# Fitting a minibinder to a flavin reductase

The target is the reductase component of p-hydroxyphenylacetate 3-hydroxylase from Pseudomonadota, possibly just one domain of it. The binder is a helical protein of 73 residues.

Target sequence: MLHEQEIKDRPWRHRHEIAEAPADFRKALGCFATGVTVVTTVDGEGNRVGLTANSFTSVSMDPPLVLWSLSRRSPNLSAFETCDHFAVNVLANTQRHICTQFSRPVEDRFAGVEAIEGAGGVPMIAGAVAHFECEKEAVHCGGDHIIFVGRVSRFRWHEKTPLVFCMGALHELEVSQDK

Starting binder: MTLEELIEEAMANVAFVHAQYDAPDAQRVLGRYGAEIERRFGEEGLRRLHESEILRELFPDITLEEIEEAERR

Predicted starting complex, target first:
Amino acid sequence: MLHEQEIKDRPWRHRHEIAEAPADFRKALGCFATGVTVVTTVDGEGNRVGLTANSFTSVSMDPPLVLWSLSRRSPNLSAFETCDHFAVNVLANTQRHICTQFSRPVEDRFAGVEAIEGAGGVPMIAGAVAHFECEKEAVHCGGDHIIFVGRVSRFRWHEKTPLVFCMGALHELEVSQDK
Amino acid sequence: MTLEELIEEAMANVAFVHAQYDAPDAQRVLGRYGAEIERRFGEEGLRRLHESEILRELFPDITLEEIEEAERR
């Protein structure tokens, strides 16, 4: 206990310091544990599009809204900007391989992935903890990202342990068995 | 944990960080896993990590020496 008194507070960082120390800012952001999702749609040519993201959050119960954000530098940006529908697939802790697949710079991220067709032909990834099938409600600027708001048209969930990202790493959460 | 399981974990984290953040952050993650793999499984473990398909996709020019050095940064 006494040795913990030797731990100094980390210094405050001001906005103008972020460009010089972006990794420190990302460490602060990483203190907030998130789930891991794959967000899916189809492009204007009917090709399936998907990418791993951890920016998903809830917005509203009435209407039922969720959001996520995408870097403006993403090659997938056009597909999401022009889509009418997208799906949020909340990954299970057993789906680390899916997380990896949709993070890789490969030509066909859906190769070997079991998918179910949803509204507008949008693929939904089998085995996820939860699915949120969304109509694109709104799009907002968010600096170097674009924020996509989805109105949930239907959803599904299962009693599975989600994949977690926290402190710069993926973790497999151990859920209490009290129930 | 087997060497193969640790390499799979390493590659999942490296790929995720590379996609969500950037290559420098992913390289730091790679360095941490490289150090752990070398500590637990020696040079053979590190060679196996270096040969990973995902690592070659993300960092095609990275050397074994650069993986070893990433921990020290």

The target's site combines a largely hydrophobic patch (Val36, Thr52, Cys99, Phe165, Leu170) with several arginines, including Arg26, Arg96 and Arg104. The binder's first helix lies across the patch, its second meets Arg26, and its fourth meets Arg104.

All structures and outcomes here are computed predictions, untested by experiment. Each trial alters the current lead, initially the starting binder, and is compared with it. Changed residues are always the binder's, and the partners they touch are the target's.

1. What do A15L, F16L and V29T do together? In the first helix, Ala15 grazes Thr100 and Ser103 while Phe16 sits in the hydrophobic patch; Val29, in the second, brushes Gly168. The calculation strongly disfavors the set. No reliable binding pose emerges, and the blame cannot be divided.

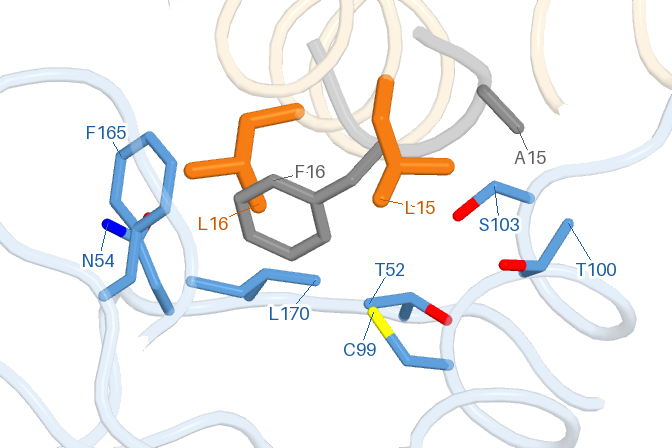
F16L and A15L near Thr52, Ser103 and Phe165, with old side chains gray, new ones orange and target residues blue. Each close-up shows one of several predicted models, with close polar atoms joined by dashes; only those that persist from model to model count as bonds in the text.

2. How do V17I, Q20M and D25T fare? Val17 rests on Phe165, Gln20 hydrogen-bonds to the Thr52 backbone, and Asp25 forms a salt bridge with Arg26. By the model, binding is about as likely as before, so the lead stays. Ile17 keeps Phe165, Met20 packs against Ala53, and Thr25 hydrogen-bonds to Arg26, perhaps making up for the lost interactions.

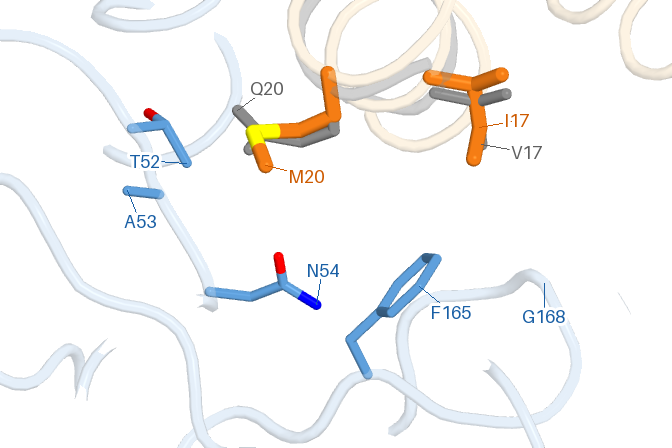
Q20M and V17I beside the target's Thr52, Ala53 and Phe165.

3. What about M11L, D22N and E57R? Met11 skims Thr100, while Asp22 in a loop and Glu57 in the fourth helix pair with Arg26 and Arg104, respectively. This design is far less likely to bind, by the model, and has no dependable pose. Removing negative charges that face arginines is a plausible cause.

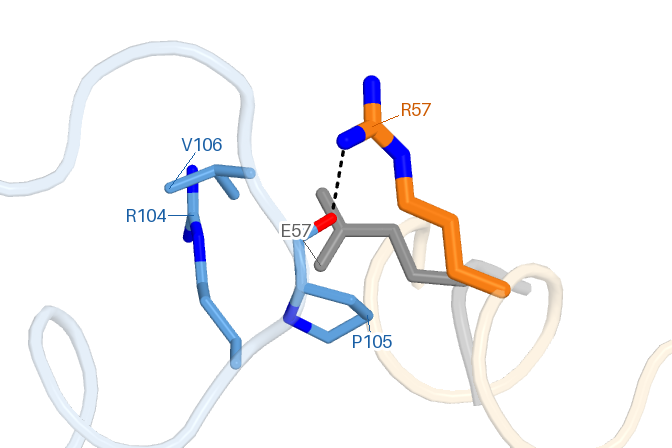
E57R with the target's Arg104, Pro105 and Val106.

4. What happens with A19E? Ala19, in the first helix, lies against Ser103. The change is favored by the calculation and becomes the current lead. Glu19 keeps Ser103, touches Leu51 and forms a salt bridge with Arg109, while the binder's Gln20 gains a hydrogen bond to Thr52. The longer, acidic side chain probably helps by reaching a positive charge that alanine cannot.

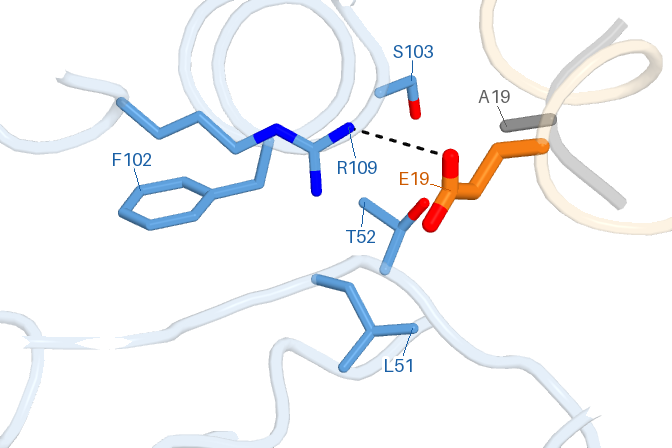
A19E among the target's Leu51, Ser103 and Arg109.

5. How does A12M compare? Ala12 sits in the first helix against Arg96. The model makes binding much less likely. Met12 adds contacts with Thr100 and Leu170, but the binder's Gln20 loses its new hydrogen bond to Thr52. The extra bulk may nudge the helix out of place.

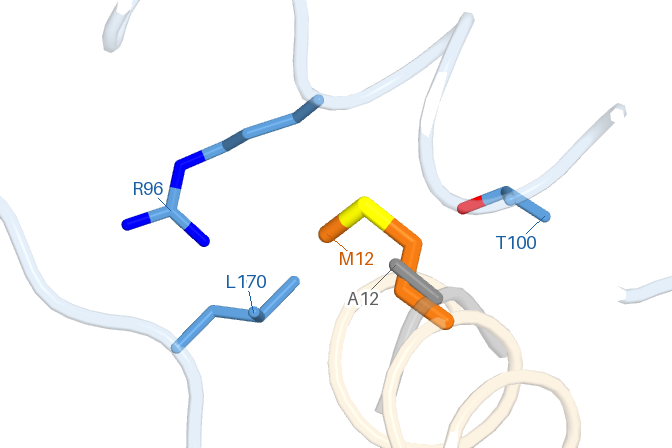
A12M near the target's Arg96, Thr100 and Leu170.

6. What comes of E19Y, Y21S and E57L? Glu19 pairs with Arg109, Tyr21 leans on Arg26 and Phe165, and Glu57 pairs with Arg104. The combination is heavily disfavored by the calculation, which finds no convincing pose. Giving up both salt bridges along with aromatic packing may be too much.

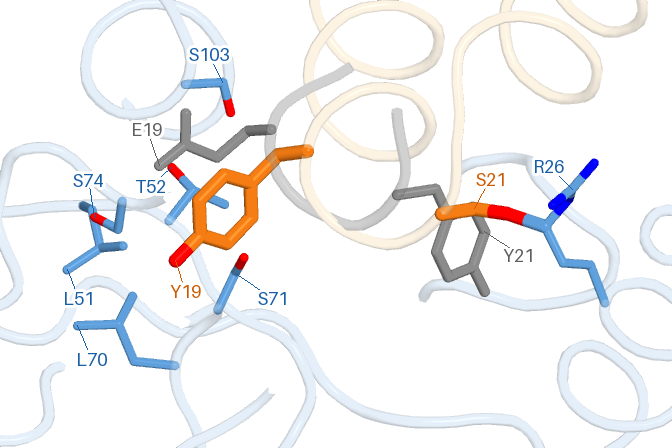
E19Y and Y21S with the target's Arg26, Leu51 and Ser103.

7. What does F16Y do alone? Phe16 nestles among Val36, Thr52, Asn54, Cys99, Phe165 and Leu170. With tyrosine, the design is less likely to bind, by the model. The ring keeps these partners except Asn54, and its added hydroxyl probably suits the mostly nonpolar pocket poorly.

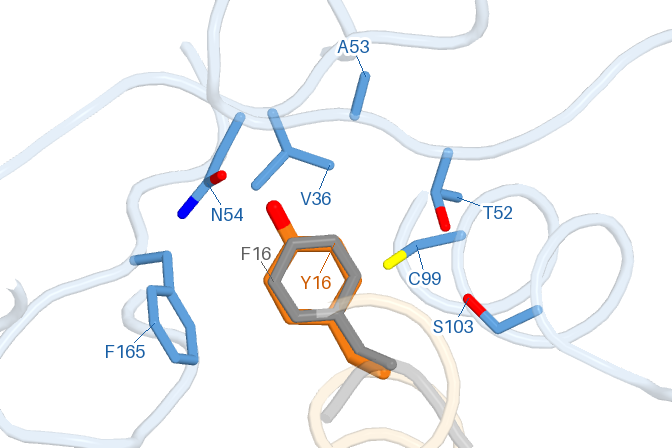
F16Y amid the target's Val36, Thr52, Cys99 and Phe165.

8. Where do A12L, A15L and Y21F lead? Ala12 touches Arg96, Ala15 now rests on Ser103, and Tyr21 meets Arg26 and Phe165. The calculation disfavors them by a wide margin and cannot place the binder with confidence. Leucines may crowd the helix's contact face, though the lost tyrosine hydroxyl could also matter.

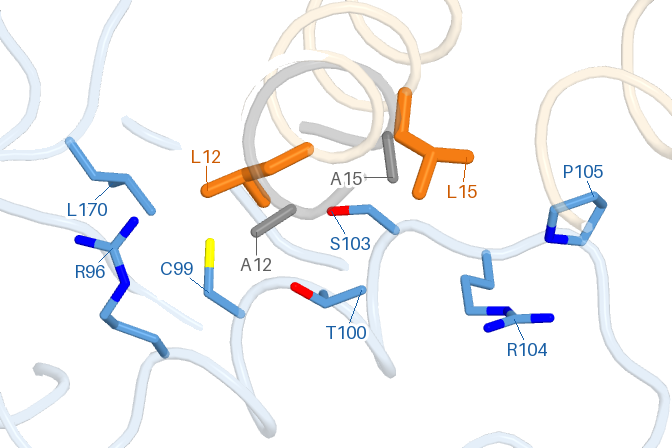
A12L and A15L near the target's Arg96, Thr100 and Ser103.

9. And A15G on its own? This removes the methyl group that Ala15 sets against Ser103. Binding becomes far less likely, by the model, with no trustworthy pose. Glycine offers less packing and tends to destabilize helices, and either effect could be responsible.

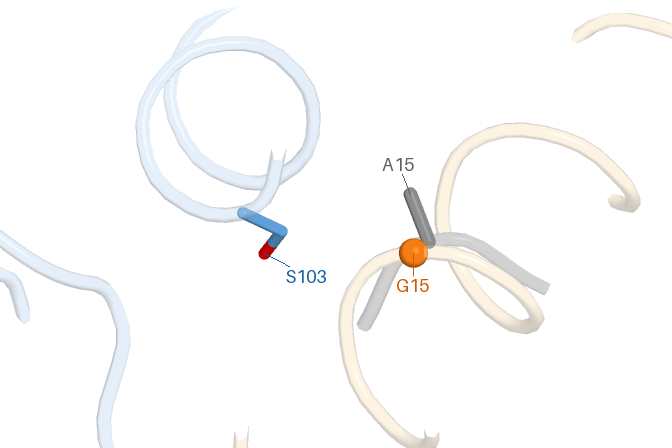
A15G beside the target's Ser103.

10. How do A15H, F16L and E57D combine? Ala15 touches Ser103, Phe16 fills the pocket, and Glu57 reaches Arg104 and Pro105. The trio is strongly disfavored by the calculation, and the pose is again uncertain. Crowding at 15, poorer pocket filling at 16 and shorter reach at 57 are all candidates.

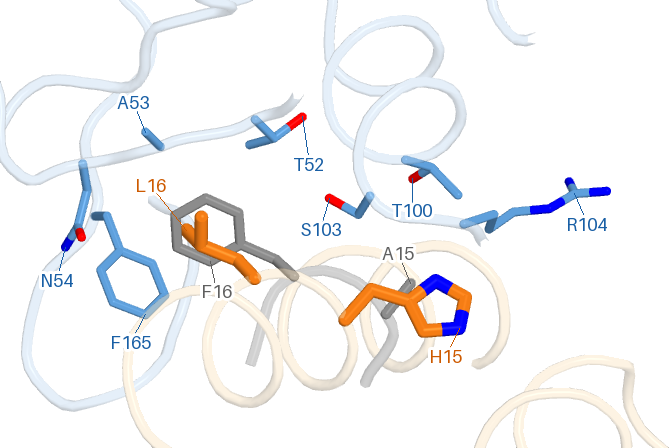
F16L and A15H near the target's Thr52, Ser103 and Phe165.

11. What is the effect of F16M? Phe16 spans the pocket from Val36 to Leu170. The model finds the methionine version much less likely to bind. Met16 misses Leu170, and the binder's Gln20 loses a hydrogen bond to Thr52. A flexible chain seems a poor substitute for a broad, rigid ring.

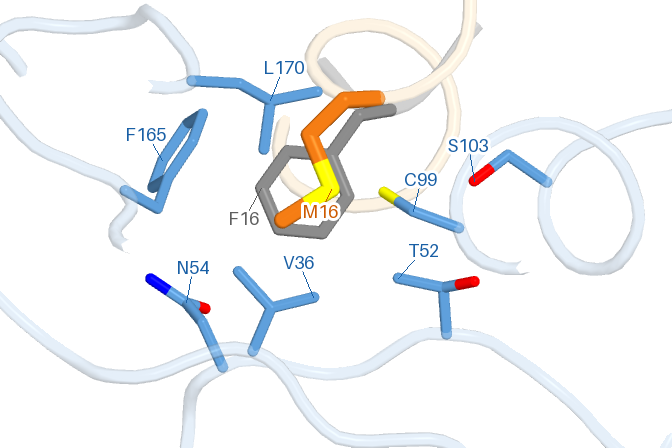
F16M with the target's Val36, Cys99, Phe165 and Leu170.

12. What follows from A12S, I54V and A70L? Ala12 touches Arg96, Ile54 in the fourth helix packs against Arg104, and Ala70 in the fifth has no lasting target contact. The calculation favors the set, and it becomes the current lead. Ser12 adds a hydrogen bond to Arg96, Val54 only grazes Thr100 and Arg104, and Leu70 stays off the interface. The new bond is an appealing explanation, but no trial isolates it.

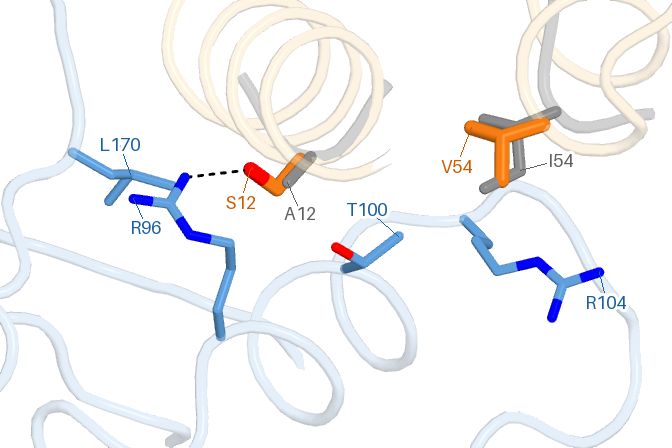
A12S and I54V near the target's Arg96, Thr100 and Arg104.

13. What does E57R do by itself? Glu57 forms a salt bridge with Arg104 and touches Pro105. The reversal is sharply disfavored by the calculation. Arg57 packs against Pro105 and Val106, but the bridge is gone. Replacing attraction with a like charge near Arg104 probably explains the drop, and may contribute in trial 3.

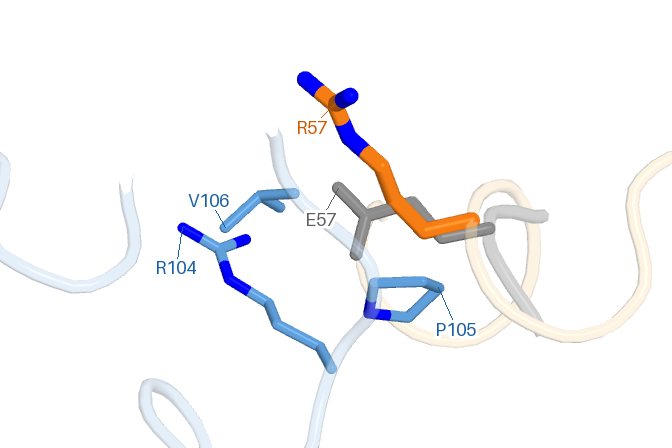
E57R beside the target's Arg104, Pro105 and Val106.

14. How does S12H turn out? Ser12 both packs against Arg96 and hydrogen-bonds to it. By the model, histidine makes binding far less likely. His12 still touches Arg96 but bonds to Thr100 instead, and the binder's Gln20 gains a bond to the Asn54 backbone. As with methionine, size is the likely problem.

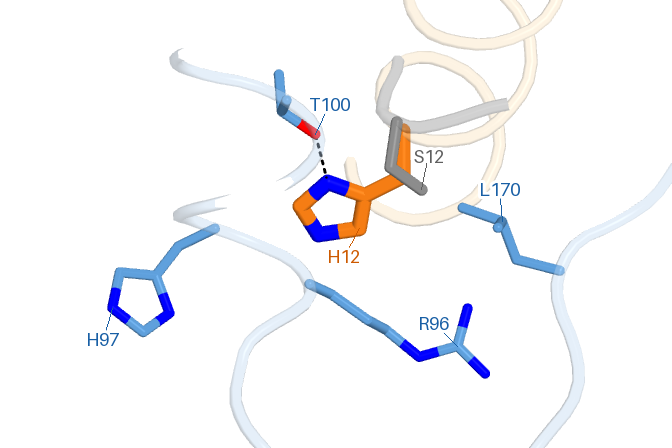
S12H among the target's Arg96, His97 and Thr100.

15. What about F16T, Q20L and Y21Q? Phe16 occupies the pocket, Gln20 hydrogen-bonds to Thr52, and Tyr21 rests on Arg26. The calculation strongly disfavors the result. Thr16 retains only Cys99 and Phe165, Leu20 trades hydrogen bonds for packing, and Gln21 scarcely reaches Arg26. An underfilled pocket would fit the other results at 16, though all three changes may contribute.

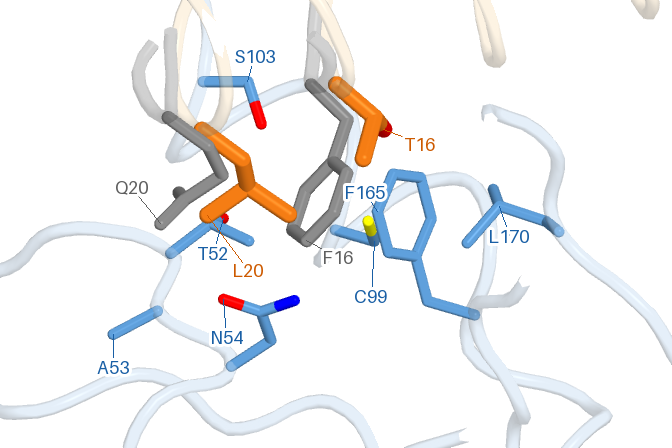
F16T and Q20L near the target's Thr52, Cys99 and Phe165.

16. How do E9D, R28L and V54E perform? Glu9 brushes Arg96, Arg28 packs against Ala23, and Val54 lightly touches Thr100 and Arg104. This design is much less likely to bind, by the model. Asp9 gains a salt bridge with Arg96, Leu28 largely lets go of Ala23, and Glu54 packs against Arg104, whose bridge to the binder's Glu53 disappears. These mixed shifts do not clearly explain so large a drop.

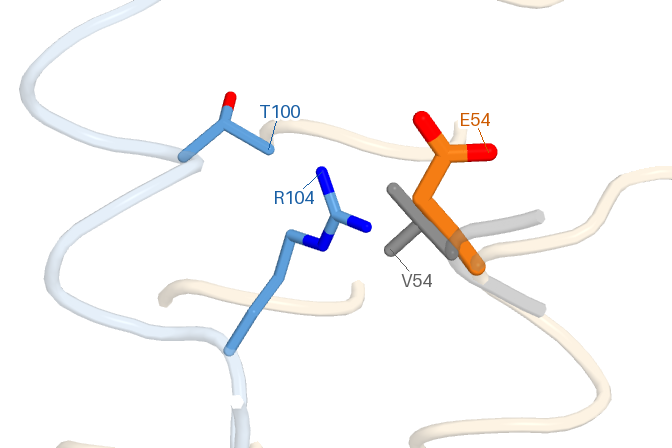
V54E with the target's Thr100 and Arg104.

17. What do E19R, Y21L and E53D bring? Glu19 pairs with Arg109, Tyr21 lies on Arg26, and Glu53 pairs with Arg104. They are heavily disfavored by the calculation. Arg19 hydrogen-bonds to Thr52 in place of the binder's Gln20, Leu21 keeps Arg26, and Asp53 makes no stable contact. The lost salt bridges probably matter, though their effects are not separated.

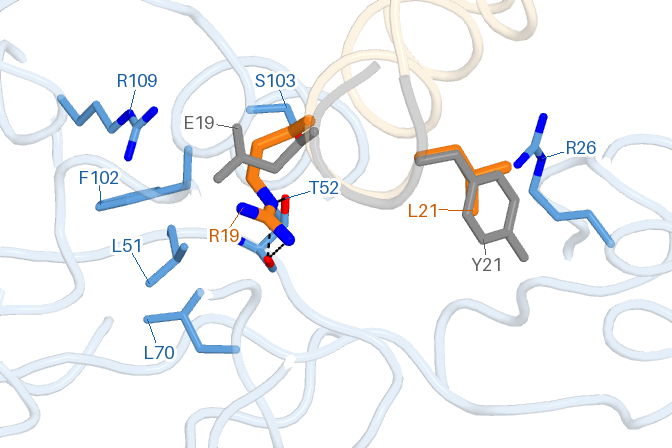
E19R and Y21L near the target's Arg26, Thr52 and Arg109.

The best design comes from trial 12 and carries A12S, A19E, I54V and A70L. By the model, it is far more likely to bind than the starting binder, and its interface is predicted with confidence.

Final binder: MTLEELIEEAMSNVAFVHEQYDAPDAQRVLGRYGAEIERRFGEEGLRRLHESEVLRELFPDITLEEIEELERR

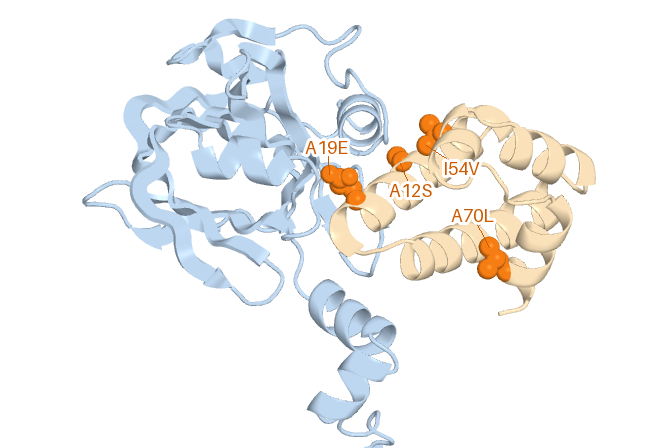
The final complex, with the target pale blue, the binder pale orange and side chains that differ from the start as orange spheres.

For this target, the predictions favor a first helix anchored by Phe16 in the hydrophobic pocket, with small neighbors: serine or alanine at 12 and alanine at 15. The binder's Asn13 bonds to the Leu170 backbone, Val17 covers Phe165, and Gln20 bonds to Thr52, although positions 17, 20 and 25 tolerate one joint substitution.

Around that core, the predictions favor acidic side chains facing the target's arginines. The evidence is clearest for Glu19 with Arg109 and Glu57 with Arg104. Glu53 also pairs with Arg104, and Asp22 and Asp25 with Arg26, but none is tested alone. The calculation argues against bulk at 12, glycine and probably large residues at 15, every tested replacement of Phe16, and a positive charge at 57.